# Side-chain changes in a minibinder against a DUF6036 protein

The target is a DUF6036 domain-containing protein from Bacillota, possibly represented here by a single domain. Its site spans helices and loops that mix nonpolar and charged side chains.

Target sequence: MGLEKMTKELFLEIMEVLDKKLEENRLKLTLNIYGGTVMMICFDARPATKDVDALFETSSIIENILSDIAETYGLNKDWINQDVKEPLKYIKQENLKEVFTYKNLRVLAPTAEQMLAMKILSARPEPYSDFKDAEYLIKYLKIEKLEQVLNIFDRYVGRKYLGDRQKMFLNYVGKDLGMQWKEFSI

Starting 63-residue minibinder: MSKNAPKGVRQLNQAQKDSLRRIADKYGISEEKFQELLEEVLKGEDPFLLDKIREYYEKKAKQ

Structure prediction before any mutation:
């Protein structure tokens, strides 16, 4: 029912529980968060997210801890997942910022520029949030010119990965924001 | 996808369809194959699928 929604408050509670379970097992973990979780936690752009997209080194003990958390909070087994691993092959993950530091757990997140580059790379027509997130980040970064967006994309991904879907995505974003950007010809 | 999708999604899907149609016209791709490719393109799972389709037929046409 509503149990699939991860609010900021629940996320923070779960991170504290995760930290305690790591300490009990004498483990340390760095958790790089992405996607809607970052929009919620770092930018307050959403009240909730469906699941946690993350990258981390895992083990059988870590997986058991994550499974126990899912049971405790009535979450889906994939409440935290590493599906972001594939598109991250194209992303330079420099200068991730530390958003939470616990005794045994560190939580890192991309900057607004890195998030924008990721949204352009993904350019998914669904979920609808890729358009909204990209538009939010452009406003957050006070970007006015397409050149600024392309420079960001080039820095973190590379111009060679600006394919047809990325160009179509940017054409729409610029138009929807009223930015007077020169449209790509596809 | 659905005609009730947000405007941005509908416009992106239409742009992709138009681009795939141009590829199909250029390389003589059958309507049946066009619909198969379009279905996969609109799923959106591979952000480079449209580019890969173009490159495939460009390479095939050279042979």
């Amino acid at each position: 029912m509503g149990l699939e929604k991860m609010t900021k408050e629940l996320f923070l509670e779960i991170m504290e529980v995760l930290d305690k379970k790591l300490e009990e097992n004498r483990l340390k973990l760095t958790l790089n968060i992405y996607g809607g979780t970052v929009m919620m936690i770092c930018f307050d752009a959403r009240p909730a997210t469906k699941d946690v997209d993350a990258l981390f080194e895992t083990s059988s003990i870590i997986e058991n801890i994550l499974s126990d958390i899912a049971e405790t909070y009535g979450l889906n087994k994939d409440w935290i997942n590493q599906d972001v691993k594939e598109p991250l092959k194209y992303i330079k993950q420099e200068n991730l910022k530390e958003v939470f530091t616990y005794k045994n757990l560190r939580v890192l997140a991309p900057t607004a520029e890195q998030m924008l580059a990721m949204k352009i790379l993904s350019a998914r027509p669904e979920p609808y949030s890729d358009f909204k997130d990209a538009e939010y980040l452009i406003k957050y970064l006070k970007i006015e010119k397409l050149e600024q967006v392309l420079n960001i994309f080039d820095r973190y991904v590379g111009r060679k990965y600006l394919g047809d879907r990325q160009k179509m995505f940017l054409n729409y974003v610029g138009k929807d924001l009223g930015m007077q950007w020169k449209e790509f010809s596809i | 996808m659905s005609k009730n999708a947000p405007k941005g999604v509908r416009q992106l899907n239409q742009a992709q369809k138009d681009s795939l149609r141009r590829i199909a016209d250029k390389y003589g791709i059958s309507e049946e194959k066009f619909q198969e490719l379009l279905e996969e393109v609109l799923k959106g799972e591979d952000p480079f699928l449209l580019d890969k389709i173009r490159e495939y037929y460009e390479k095939k046409a050279k042979q």

All structures and outcomes are computed rather than measured, so every statement about binding is a prediction. Each variant mutates the binder and is compared with the parent sequence, the best design up to that point. Mutations carry forward only where stated.

## 1. P to Q at position 47

Binder loop residue P47 grazes target L121, S122, R165 and Q166. The variant ranks far lower and has no reliable bound structure. Glutamine may be too polar for this spot.

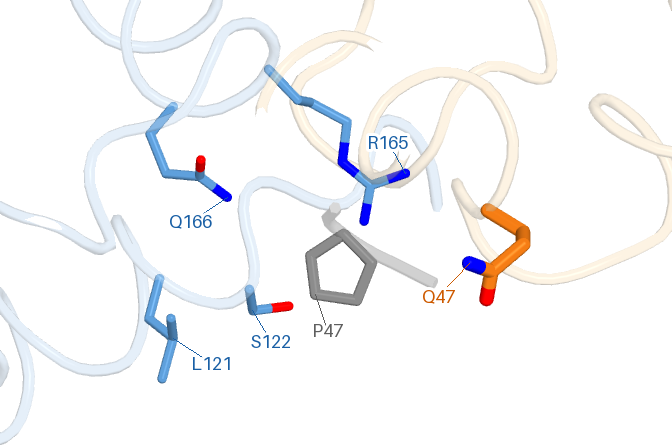
P (gray) to Q (orange) at position 47, overlaid on the parent pose, with target L121, S122, R165 and Q166 (blue). In every panel, a dashed line is a polar contact in that particular model; the text goes by what most predictions agree on, which may be fewer bonds.

## 2. A to Y at position 15

A15, in the binder's first helix, rests against target M168. Predicted affinity falls sharply, and the binder's placement becomes uncertain. An aromatic ring probably needs more room than this position offers.

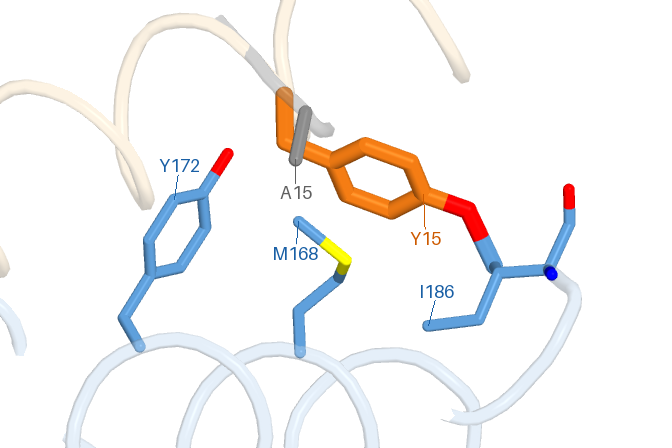
A to Y at position 15, with target M168, Y172 and I186.

## 3. V to W at position 9, D to I at position 51

First-helix V9 touches target P125. Third-helix D51 lies against target G163 and D164, hydrogen-bonding to the latter's backbone despite their like charges. The variant greatly underperforms in silico, with no dependable pose. Tryptophan's bulk or the loss of that bond could be responsible.

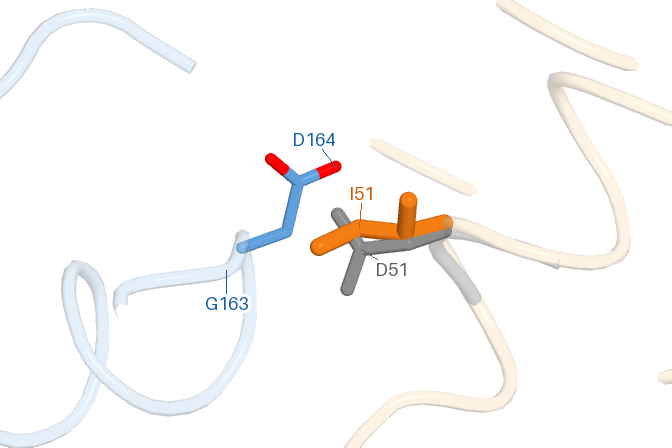
D to I at position 51, overlaid on the parent pose, with target G163 and D164.

## 4. L to A at position 12, L to Y at position 50

First-helix L12 nestles among target P125, F131, R165 and M168, while third-helix L50 skims target D164 and M168. The pair ranks far lower and yields no credible complex. Alanine may leave a hydrophobic hollow unfilled, although tyrosine could also contribute.

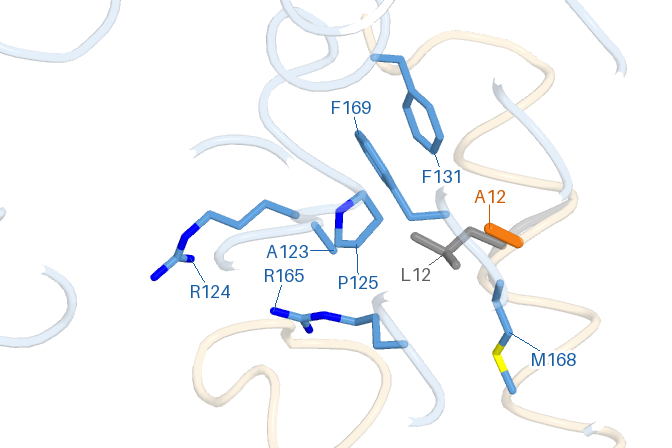
L to A at position 12, overlaid on the parent pose, with target P125, F131, R165 and M168.

## 5. V to L at position 9, L to M at position 42

V9 contacts target P125, whereas second-helix L42 has no consistent partner. Predicted affinity rises, and both mutations enter the parent sequence.

L9 reaches target F131 as well as P125, and M42 also meets P125. Binder L12 trades target F131 for F169, and binder A15 gains target Y172. The longer side chains plausibly cover more nonpolar surface, but neither can be credited alone.

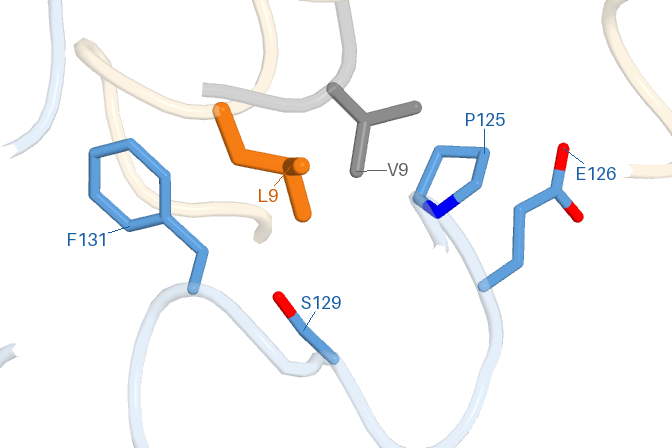
V to L at position 9, with target P125, E126, S129 and F131.

## 6. N to D at position 4, F to N at position 48

In the binder's loops, N4 makes no lasting contact, while F48 sits against target Y90, L121 and Y161. The variant ranks much lower and cannot be placed reliably. Removing a ring from this hydrophobic patch is the likelier cause.

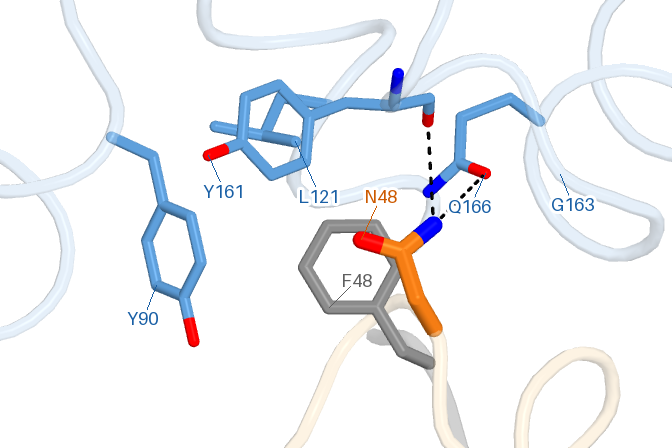
F to N at position 48, with target Y90, L121 and Y161.

## 7. M to R at position 1, A to L at position 15

Terminal M1 touches target E126, and A15 now meets target M168 and Y172. Predicted affinity falls steeply, leaving no trustworthy pose. Crowding at position 15 would agree with the tyrosine result, though arginine's effect is not separated.

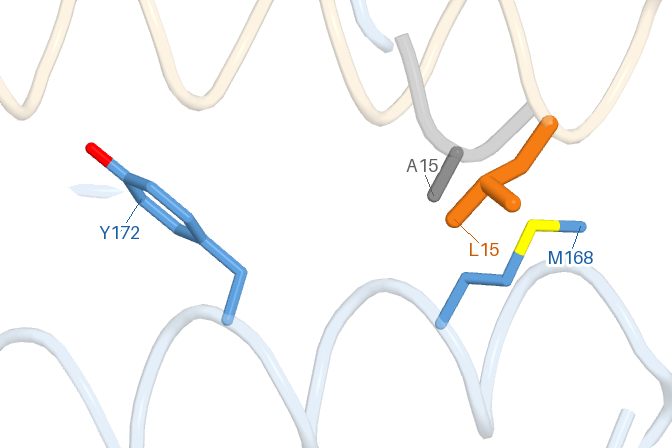
A to L at position 15, with target M168 and Y172.

## 8. N to D at position 4, Q to L at position 16

N4 lacks a stable partner, and first-helix Q16 lies against target R165 and M168. This variant strongly outperforms the parent sequence in silico and replaces it.

L16 keeps both contacts and adds target P125, while D4 remains unengaged. Binder L9 gains target E126, and binder A15 loses target M168. Leucine probably suits the nonpolar surface of proline, methionine and the arginine stem, although it is not tested alone.

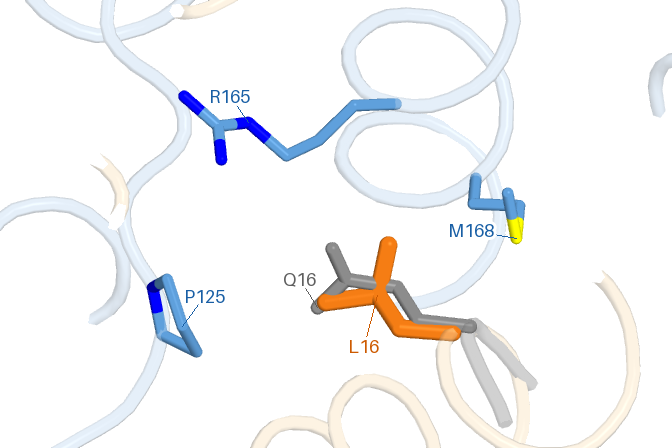
Q to L at position 16, with target P125, R165 and M168.

## 9. L to I at position 12, G to Q at position 44

L12 now contacts target M168, F169 and Y172, and the backbone of loop residue G44 hydrogen-bonds to target R165. The variant ranks far lower, with its binding mode unresolved. Isoleucine's branching near the backbone may fit poorly, or the loop may need glycine's flexibility.

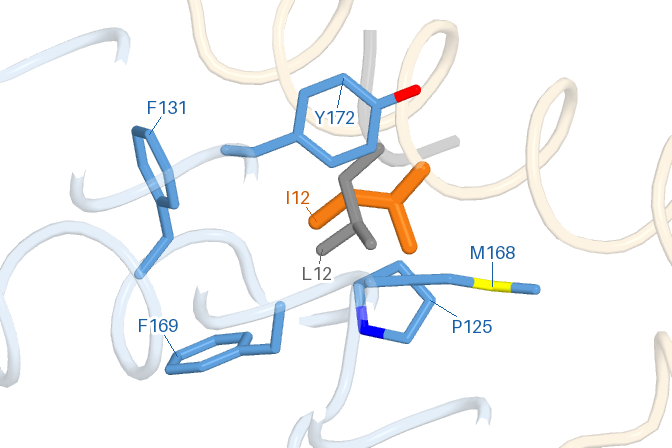
L to I at position 12, with target M168, F169 and Y172.

## 10. L to E at position 16

L16 touches target P125, R165 and M168. With glutamate, predicted affinity falls markedly. E16 forms a salt bridge with R165 and keeps M168, but loses P125. Binder G44 also loses its bond to target R165, and binder L9 its contact with target E126. The charge pair apparently cannot replace nonpolar packing and the backbone bond.

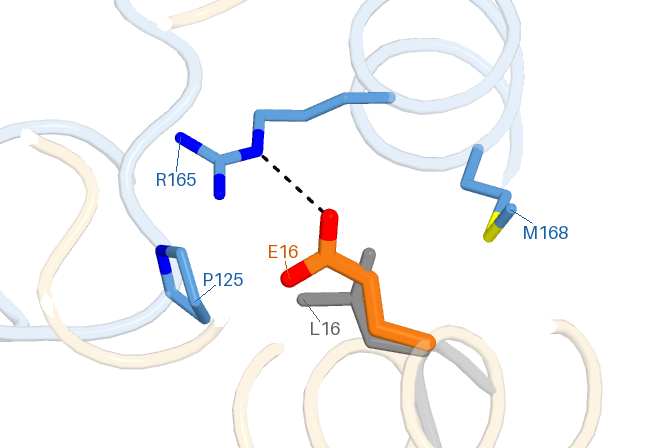
L to E at position 16, with target P125, R165 and M168.

## 11. L to F at position 50

L50 only brushes target D164 and M168. Phenylalanine underperforms in silico by a wide margin, even though it packs against both. Binder L9 exchanges target E126 for Y128, binder L12 gains target F131, and binder D51 stops packing against target D164. The ring may disturb neighboring contacts that matter more than its own.

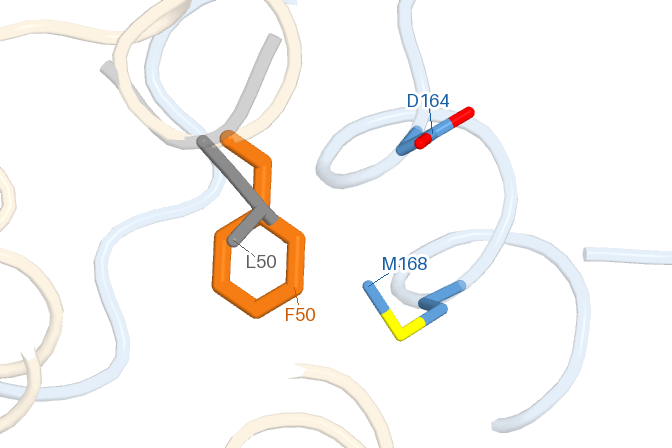
L to F at position 50, with target D164 and M168.

## 12. V to I at position 41, L to R at position 50

Second-helix V41 hydrogen-bonds through its backbone to target R165, while L50 lightly touches target D164 and M168. The combination ranks much lower and gives no reliable pose. Arginine could in principle pair with D164, but extra bulk at either position may upset the fit.

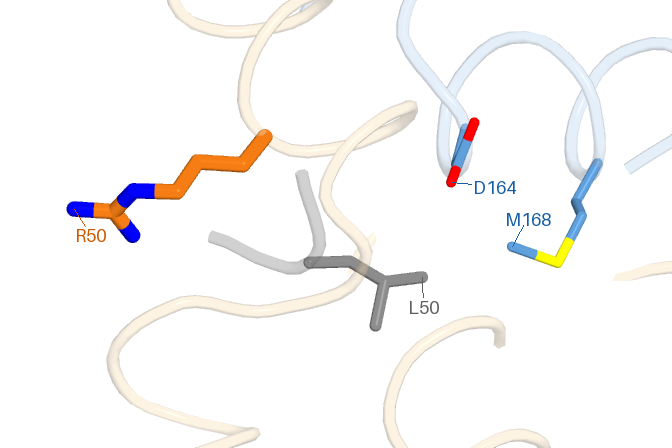
L to R at position 50, overlaid on the parent pose, with target D164 and M168.

## 13. R to D at position 22, F to I at position 48

First-helix R22 grazes target I186, and F48 covers target Y90, L121 and Y161. A large fall in predicted affinity follows.

I48 retains only Y161, and D22 has no steady partner. Binder P47 picks up target Y90 and L121, and binder N13 meets target P125, but the backbone bonds from binder G8 and G44 to target D176 and R165 disappear. Losing the ring is a plausible cause, though the charge reversal may contribute.

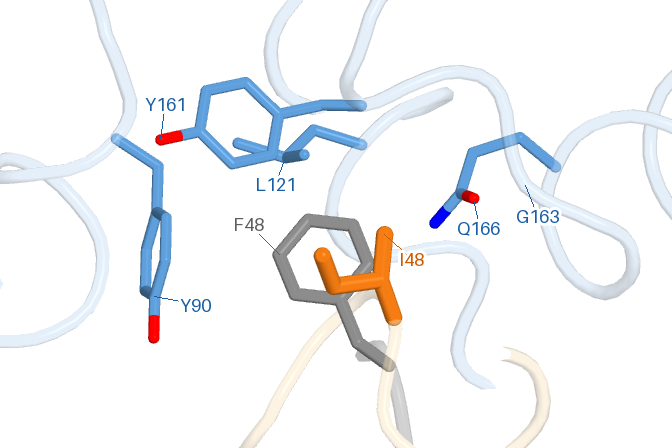
F to I at position 48, with target Y90, L121 and Y161.

## 14. F to W at position 48

F48 again starts against target Y90, L121 and Y161. The variant ranks about level with the parent sequence, which is retained. W48 preserves these contacts and adds a hydrogen bond to the Y161 backbone. Aromatic coverage seems to matter more than the extra bond.

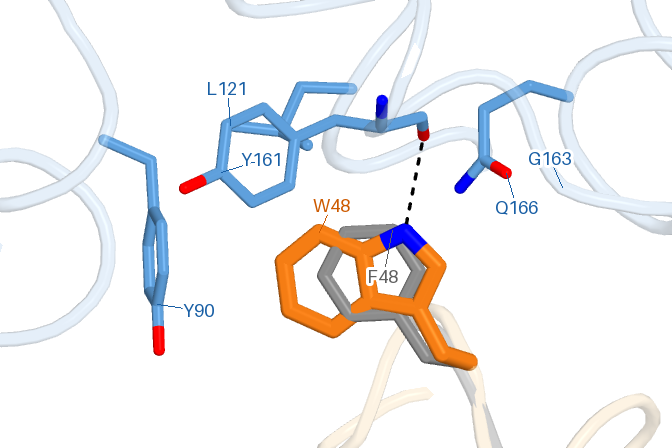
F to W at position 48, with target Y90, L121 and Y161.

## 15. M to N at position 42, G to Q at position 44

M42 touches target P125, and the G44 backbone bonds to target R165. The variant heavily underperforms in silico. N42 disengages, while Q44 lies against target R124 and P125 without the R165 bond. Binder N13 gains target P125, and binder P6 loses target K132. Both variants containing Q44 rank far lower, suggesting a preference for glycine, although neither isolates it.

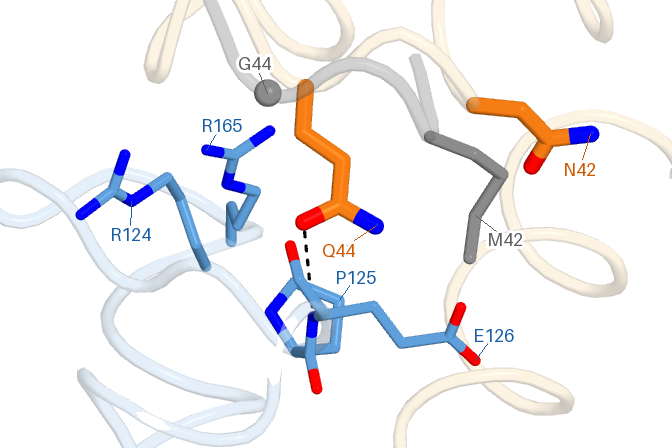
M to N at position 42 and G to Q at position 44, with target R124, P125, E126 and R165.

## 16. L to F at position 12

L12 sits against target M168, F169 and Y172. The variant ranks higher and becomes the parent sequence. F12 keeps those partners and extends to target A123, P125, F131 and R165, while binder N13 gains a hydrogen bond to the backbone of target E126. The ring likely fills the hollow between the target's loop and helix more completely.

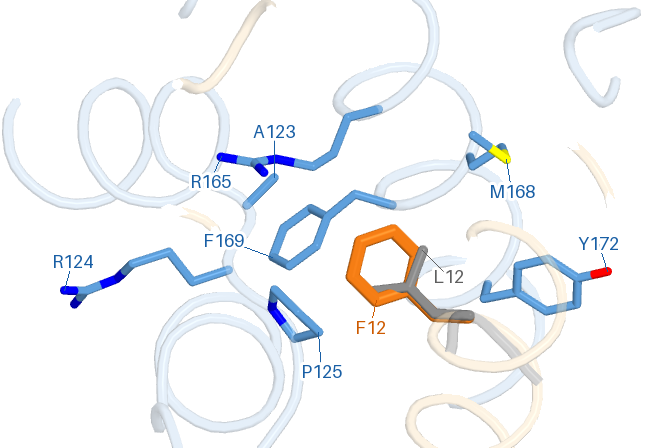
L to F at position 12, with target A123, P125, R165, M168, F169 and Y172.

## 17. P to L at position 6, P to L at position 47

Loop residue P6 contacts target K132, and the P47 backbone now hydrogen-bonds to target Q166. Predicted affinity is essentially unchanged, so neither mutation is kept.

L47 preserves the bond and reaches target P87, Y90 and L121, whereas L6 merely skims target E126. Binder D46 gains a backbone bond to target R165. The contacts do not clearly explain the tie, though gains and losses may cancel.

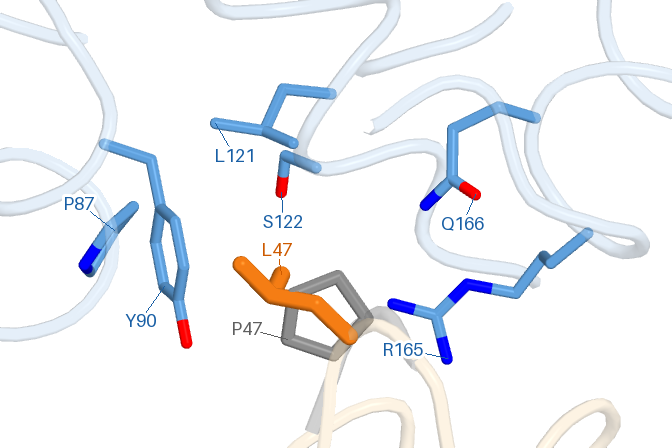
P to L at position 47, with target P87, Y90, L121 and Q166.

## The resulting design

Variant 16 is the best overall and ranks far higher than the starting design. It carries D4, L9, F12, L16 and M42.

Final sequence: MSKDAPKGLRQFNQALKDSLRRIADKYGISEEKFQELLEEVMKGEDPFLLDKIREYYEKKAKQ

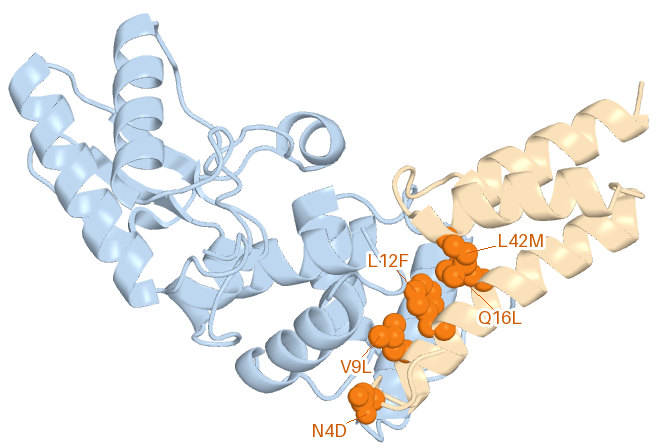
The final complex, with the target pale blue, the binder pale orange and side chains that differ from the start as orange spheres.

## What this target wants from a binder

The predictions favor a hydrophobic first-helix face against target P125, F131, M168, F169 and Y172. Phenylalanine at binder position 12 and leucine at 16 form its center, supported by L9 and second-helix M42, whose benefit is shown only as a pair. Position 48 favors an aromatic side chain, F or W, against target Y90, L121 and Y161.

Polar contacts frame this packing in the best model. The backbones of binder G8, G44 and P47 bond to target D176, R165 and Q166, respectively. Binder N13 bonds to target E126, while binder D51 and R54 engage target D164 through its backbone and a salt bridge.

The predictions favor keeping A15 small and retaining L50 and, less certainly, G44 and D51. They disfavor glutamate at 16, glutamine at 47 and bulkier residues at 50, and the variants lacking a ring at 48 both rank far lower. A new salt bridge or added packing does not by itself raise predicted affinity, particularly when existing contacts are displaced.